# A helical minibinder against pyridoxamine 5'-phosphate oxidase

The target is a pyridoxamine 5'-phosphate oxidase from Actinomycetes, and the sequence used here may be a single domain of the protein.

Target sequence: MSIPVALSDLAATLERFGSGFLLTTAGERIKVVVVDPVVDGSTLRISDPGGGTRANLAANPVLTLTYAPLTPREHALIVDGTGRVEGSDVLVTPTGAVLHRPASHASGPVPEEGCGQDCRPVGPSNPA

The binding site is a face of β-strands bordered by loops, and the binder is a helical minibinder of 74 residues.

Starting binder sequence: QHFRFFFSNDYFEELSKILIEVAGASEEELEYLFENHSDLVEEFVKYFKARNPRKVAIAIIDFISLMQEYKAQQ

In silico complex, binder last:
Amino acid sequence: MSIPVALSDLAATLERFGSGFLLTTAGERIKVVVVDPVVDGSTLRISDPGGGTRANLAANPVLTLTYAPLTPREHALIVDGTGRVEGSDVLVTPTGAVLHRPASHASGPVPEEGCGQDCRPVGPSNPA
Amino acid sequence: QHFRFFFSNDYFEELSKILIEVAGASEEELEYLFENHSDLVEEFVKYFKARNPRKVAIAIIDFISLMQEYKAQQ
């Protein structure tokens, strides 16, 4: 279950979490790196997230910034946005954020992903 | 056996590296996840190859949650 976070509340919400992890993609590669973004007005600044991450964002600015749950069974924070390389740093412009409760894989359906239409997964199993 | 597939060492190592860096996963916790939640590992690999960062993030969050529950039961 996901609970929308107003972008104006994002800075305060981030204070309730520790380090995050940033996901970027380009071509056949995805990079996942631990980051400690700093709020700078309506944007987030990530100091030197690495050359692979910067190269990904130069080719594809779409990113996902995620924070693990504070305690067991609590919500994670997922921030969608775009990134721009500035020297060694990345400046993130958030476009959406949710508090996301992790799925109990043993007992529940697949995770919902901020969909606009139908969030029901279609047969992900390998029947044939 | 029936999920015996093209599971390359590179993807196993990449997921392990991510979980170690992001969540401090121990070798025991990684073994638990891979042995008991292979369907989630398969989804991670699928979305990792598909360059879908949001779905990869959700899979990582689910792994972290499972590790937290496993740790709490120890």

The target's strands expose the nonpolar side chains of F21, L23, I30, V32 and I78, along with the polar T66 and the acidic D80. Around them lie the turn at G27 and E28, a loop that includes A68 to R73, and a loop that includes P102 to A106.

In the starting design, binder helix 5 runs across this face, making contacts from P53 to Q68, and its R54 forms a salt bridge with target D80. Binder helix 2 contributes I18 and V22, while F48 in helix 4 and R51 in the following loop lie toward the target's turn.

All structures here, and the effect of every swap, are inferred from computed predictions and have not been measured. Each design makes one swap in the working design, which is the best binder sequence up to that point.

## Helix 5 and the binder's outer surface

The Q68R swap gives a predicted loss relative to the starting design. Binder Q68, late in helix 5, rests against target P72, whereas arginine hydrogen bonds to the backbone of target P69. The binder moves as well: its E14 forms a salt bridge with target K31, and its I18 replaces V22 against target F21. The longer side chain may be accommodated only by unsettling the fit elsewhere, and the swap is not kept.

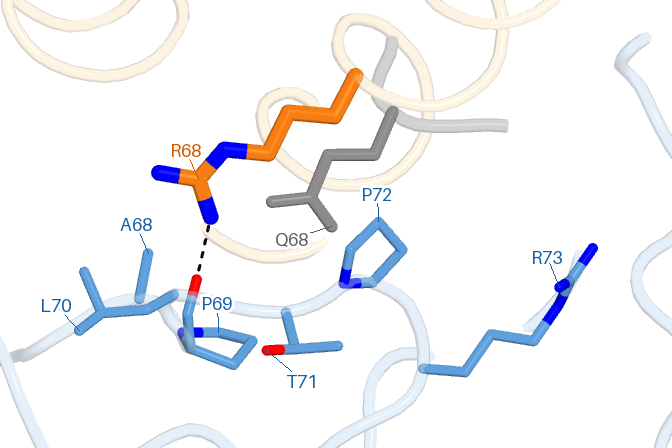
Binder swap Q68R beside the target loop from A68 to R73, with the old side chain in gray, the new one in orange and target residues in blue. Throughout, dashed lines are the polar contacts of just the one model drawn; the discussion ignores those that don't recur across predictions.

A predicted loss also follows from I60F. In the middle of helix 5, isoleucine and phenylalanine both meet target F21 and V32, but the binder sits differently with the ring in place. Binder I61 leaves target I78 for A68, and binder Q68 loses target P72. The extra bulk probably displaces the helix without finding any new partner of its own.

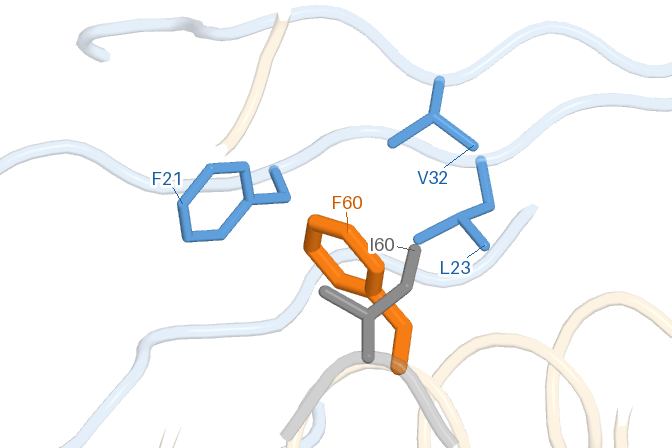
Binder swap I60F with target F21, L23 and V32.

D39G leaves the prediction essentially unchanged. Neither aspartate nor glycine keeps up a contact with the target from this position in helix 4. Elsewhere, binder E69 gains a hydrogen bond to target S104 and binder I60 loses touch with target V32. The aspartate appears to add little to the interface, and the starting sequence remains the working design.

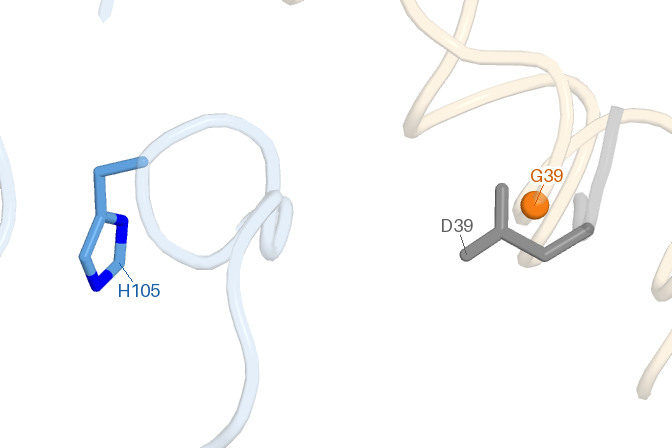
Binder swap D39G with target H105.

## The strand face and its rim

With V22E, the predicted loss is large. Binder V22, in helix 2, lies against the ring of target F21. Glutamate still reaches that ring, but the binder is repositioned, and a new salt bridge from binder D10 to target R29 does not make up the difference. The likely cost is that a carboxylate gives up some of its water beside an aromatic surface that offers it no good polar partner.

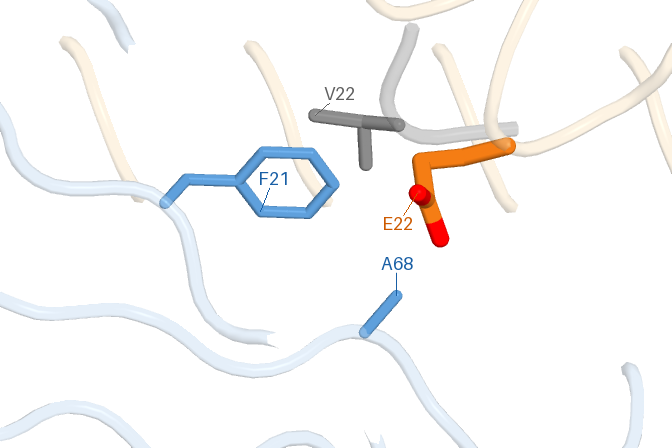
Binder swap V22E with target F21 and A68, the old binder superimposed on the new pose.

A57Y likewise brings a large predicted loss. Binder A57 sits where helix 5 crosses target L23 and T66, and with tyrosine there, the binder can no longer be placed reliably on the target. There are therefore no new contacts to interpret. A reasonable inference is that a methyl group lets the helix lie close to the strands, in a space too shallow for an aromatic ring.

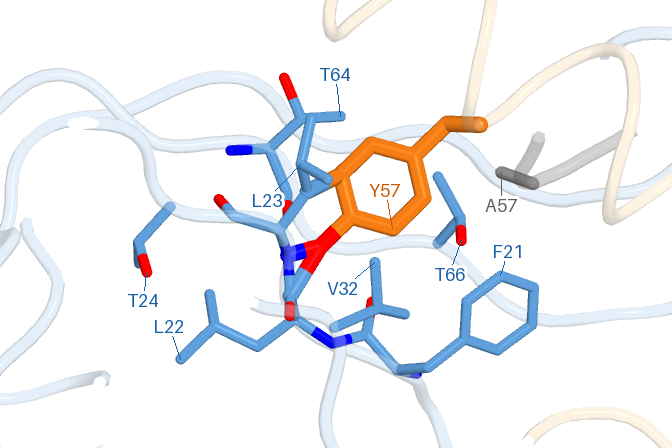
Binder swap A57Y among target residues including F21, L23, V32, T64 and T66.

The I18R design shows a large predicted loss. Isoleucine in helix 2 covers target V32, while arginine lies against target F21 and V34 instead. The binder settles into a different position, bringing its Y11 to target I30 and its L66 to target H105. Together with V22E, this suggests that the nonpolar patch opposite helix 2 is a poor place for a charge of either sign.

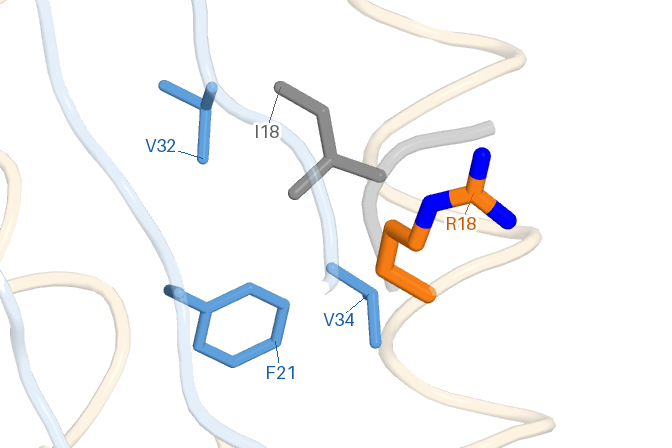
Binder swap I18R with target F21, V32 and V34.

L66Q makes no appreciable difference to the prediction. In the starting design this helix 5 leucine has no consistent partner, and glutamine only grazes target A103 and S104, although the binder does shift. The position seems exposed enough to accept a polar side chain. The working design is still the starting sequence.

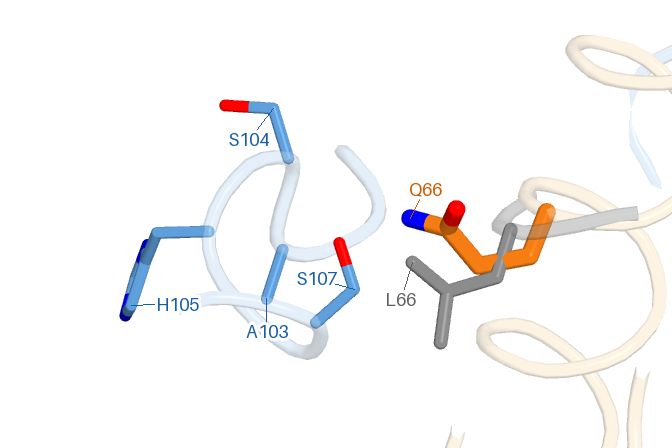
Binder swap L66Q with target A103, S104, H105 and S107.

## Around the target's turn and along helix 5

F48Y produces a predicted gain. Binder F48, in helix 4, leans on target I30. Tyrosine preserves that contact, adds one with target R29, and hydrogen bonds to the backbone of target I30. Because the two side chains differ only by a hydroxyl, the gain plausibly comes from satisfying a backbone group on the strand while the ring keeps its nonpolar contact. F48Y is carried forward in the working design.

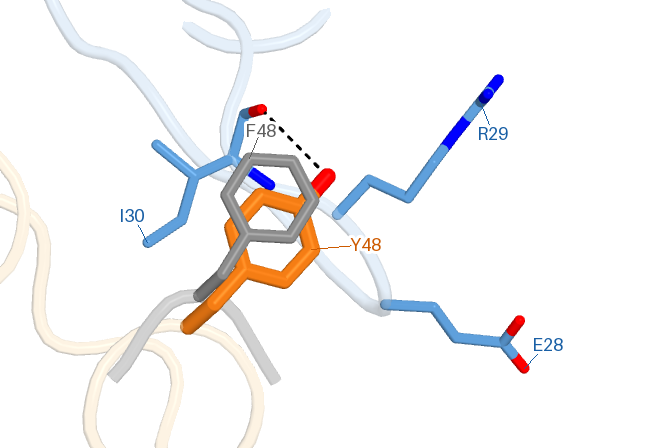
Binder swap F48Y with target E28, R29 and I30.

Against this new working design, V56F gives a predicted loss. Valine in helix 5 fits against target L23 and I30, and phenylalanine reaches target V32 as well. The binder is displaced, however, and loses the hydrogen bonds that its Y48 and Q68 make in the working design to the backbones of target I30 and P69, respectively. As with I60F, a larger side chain seems to wedge the binder out of position, even though here it touches more of the target.

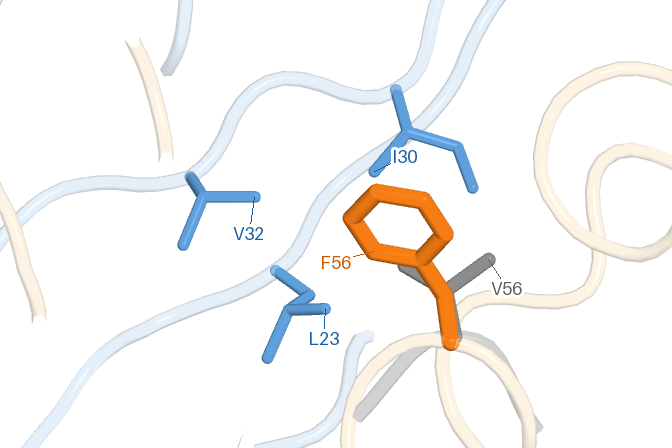
Binder swap V56F with target L23, I30 and V32, the old binder overlaid on the new pose.

The outcome of M67A is a predicted loss. Neither side chain at this helix 5 position is in regular contact with the target, and the only contact to go is a distant one, between binder R51 and target G27. The contacts do not explain the result, though methionine may help support the binder's own fold.

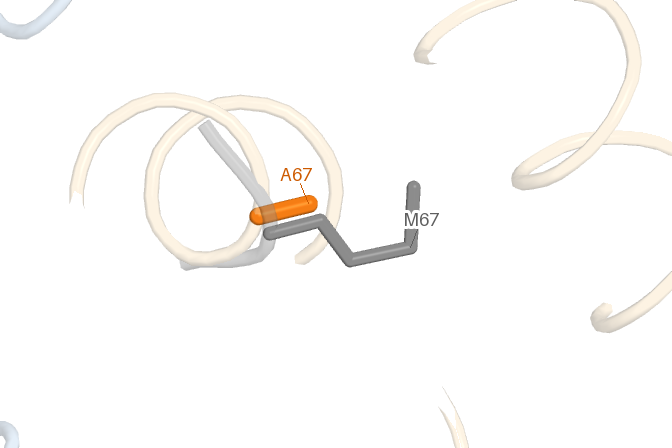
Binder swap M67A, with no target residue near enough to be drawn.

Next door, L66A is predicted to be about neutral. In the current working design, binder L66 touches target H105, and alanine gives up that contact. Since both glutamine and alanine are tolerated, contact from this position to the target's loop appears dispensable. Leucine stays in place.

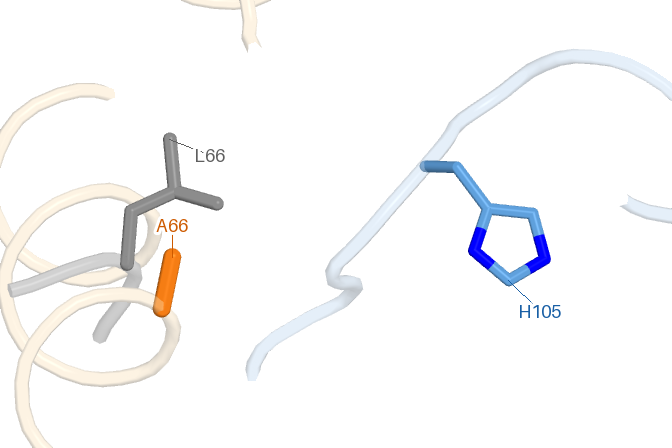
Binder swap L66A with target H105.

A predicted gain comes with R51L. From the loop before helix 5, arginine lies along target G27 and E28 and hydrogen bonds to the G27 backbone. Leucine forgoes that bond and settles against target T25, E28 and R29, while binder P53 loses its contact with target T25. A compact nonpolar side chain may suit the carbon-bearing parts of these residues better than a flexible, charged one, whose exposed hydrogen bond must compete with water. The working design becomes F48Y+R51L.

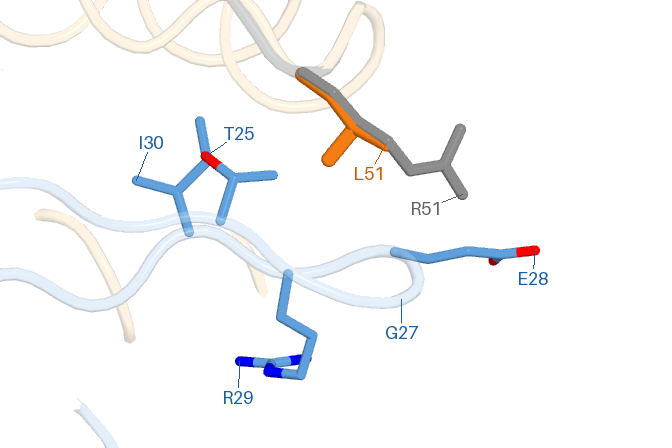
Binder swap R51L with target T25 and G27 to I30, the old binder superimposed on the new pose.

Y48L causes a large predicted loss. Leucine still meets target I30, but lacks tyrosine's contact with target R29 and its hydrogen bond to the I30 backbone. The binder shifts, its E14 loses a salt bridge with target R29, and its P53 replaces L51 against target T25. Tyrosine thus fares better than both phenylalanine and leucine, which suggests that this site rewards a ring long enough to present a hydroxyl to the strand. Binder Y48 is retained.

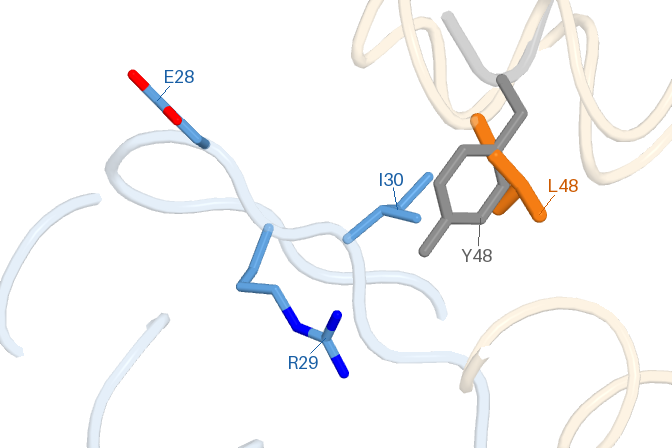
Binder swap Y48L with target E28, R29 and I30.

## The middle of the site and its flanks

The prediction holds roughly steady for L40K. Leucine in helix 4 has no lasting target contact, and lysine merely brushes target A103. Along helix 5, binder I61 trades target I78 for A68, binder S65 hydrogen bonds to the backbone of target A103, and binder L66 meets target S104. Meanwhile binder I64 loses target A68, and binder E14 loses its salt bridge with target R29. These changes either offset one another or matter little, and the swap is not adopted.

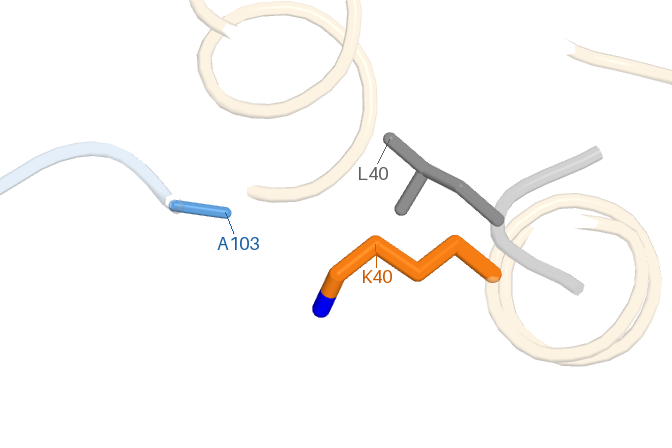
Binder swap L40K with target A103.

I61Q yields a predicted gain. Isoleucine in the middle of helix 5 touches target T66, A76, I78 and P102. Glutamine instead hydrogen bonds to target T66 and rests against A68 and A76. Its amide probably gives the threonine hydroxyl a partner that isoleucine cannot supply.

The neighboring residues also engage the target more closely: binder D62 hydrogen bonds to target H100, binder S65 bonds to the backbone of target A103, and binder L66 touches that same alanine. In exchange, binder E21, P53 and I60 lose contact with target V34, L23 and F21, respectively. The gain may therefore reflect this wider adjustment as well as the glutamine's own bond. The working design is now F48Y+R51L+I61Q.

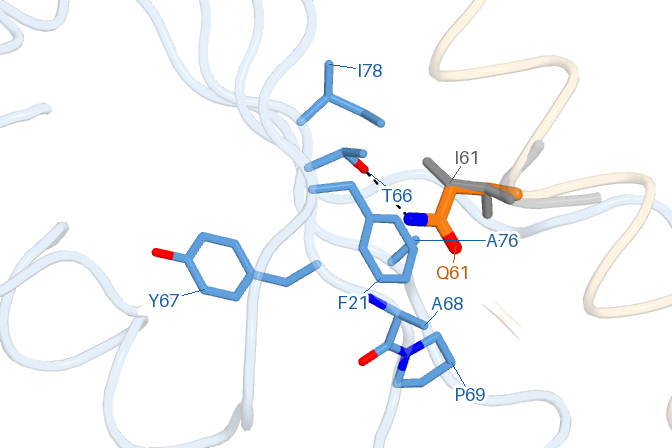
Binder swap I61Q among target residues including T66, A68, A76 and I78.

For Q68M, the result is a predicted loss. Binder Q68 now only skims target P72, and methionine makes fuller contact with it. The binder moves, its Q61 gaining a hydrogen bond to the backbone of target Y67 and its I64 meeting target A68, so the contacts alone do not account for the loss. Both arginine and methionine at this position shift the binder and fare worse, which hints that glutamine better preserves the way the helix is seated.

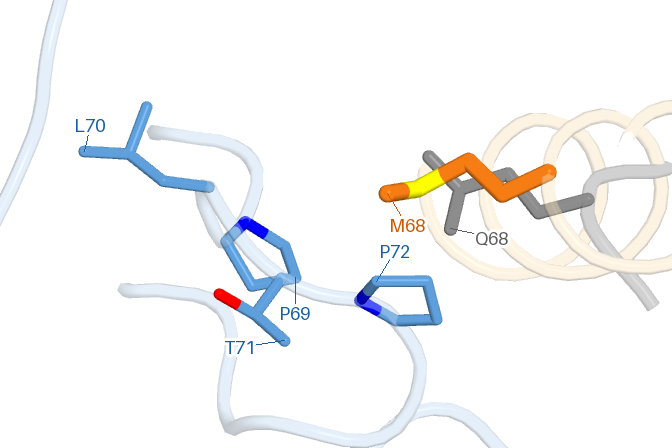
Binder swap Q68M beside target P69, L70, T71 and P72.

E21D brings neither a clear predicted gain nor a loss. Glutamate and aspartate in helix 2 each make only glancing contact with target V34. Shortening the side chain while keeping its charge seems to matter little at this edge of the interface, and the working design keeps glutamate.

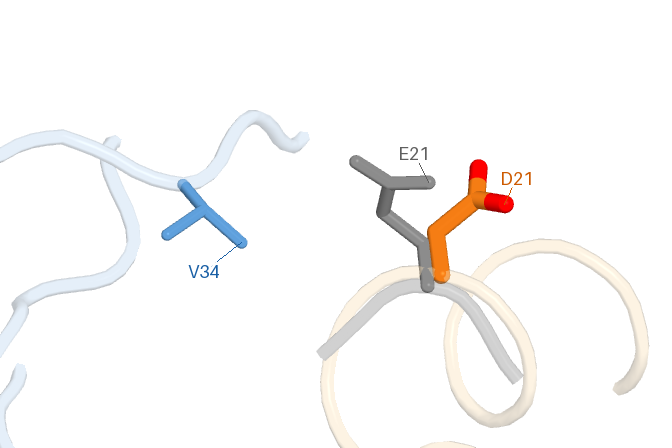
Binder swap E21D with target V34.

## The interface as a whole

The best design overall is F48Y+R51L+I61Q, which shows a large predicted gain over the start and has a confidently modelled interface.

Final binder sequence: QHFRFFFSNDYFEELSKILIEVAGASEEELEYLFENHSDLVEEFVKYYKALNPRKVAIAIQDFISLMQEYKAQQ

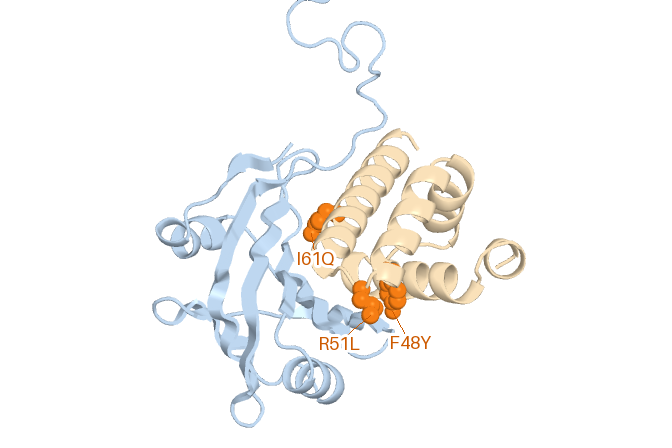
The whole final complex, with the target in pale blue, the binder in pale orange and the side chains changed by F48Y+R51L+I61Q as orange spheres.

The predictions favor a binder that lies close against the target's nonpolar strands and offers hydrogen bonds where those strands carry polar groups. At binder position 48 they favor tyrosine, which both covers target I30 and bonds to its backbone. At position 51 they favor leucine against target E28 and R29, and at position 61 a glutamine paired with target T66.

Across the nonpolar face, the preferred side chains are aliphatic and modest in size: binder I18 on target V32, binder V22 on target F21, and binder V56 and A57 over target L23. In the final model, binder R54 also pairs with target D80, binder I58 covers target I78 and H100, and binder D62, S65, E69 and Q73 hydrogen bond along the target segment from H100 to H105. None of these last positions is swapped, so their individual worth is untested.

Binder positions 21, 39, 40 and 66 tolerate the swaps tried, while M67 and Q68 are better retained despite having little direct contact with the target. Above all, the predictions favor avoiding charge at binder positions 18 and 22, aromatic bulk at 56, 57 and 60, and the loss of the hydroxyl-bearing ring at 48.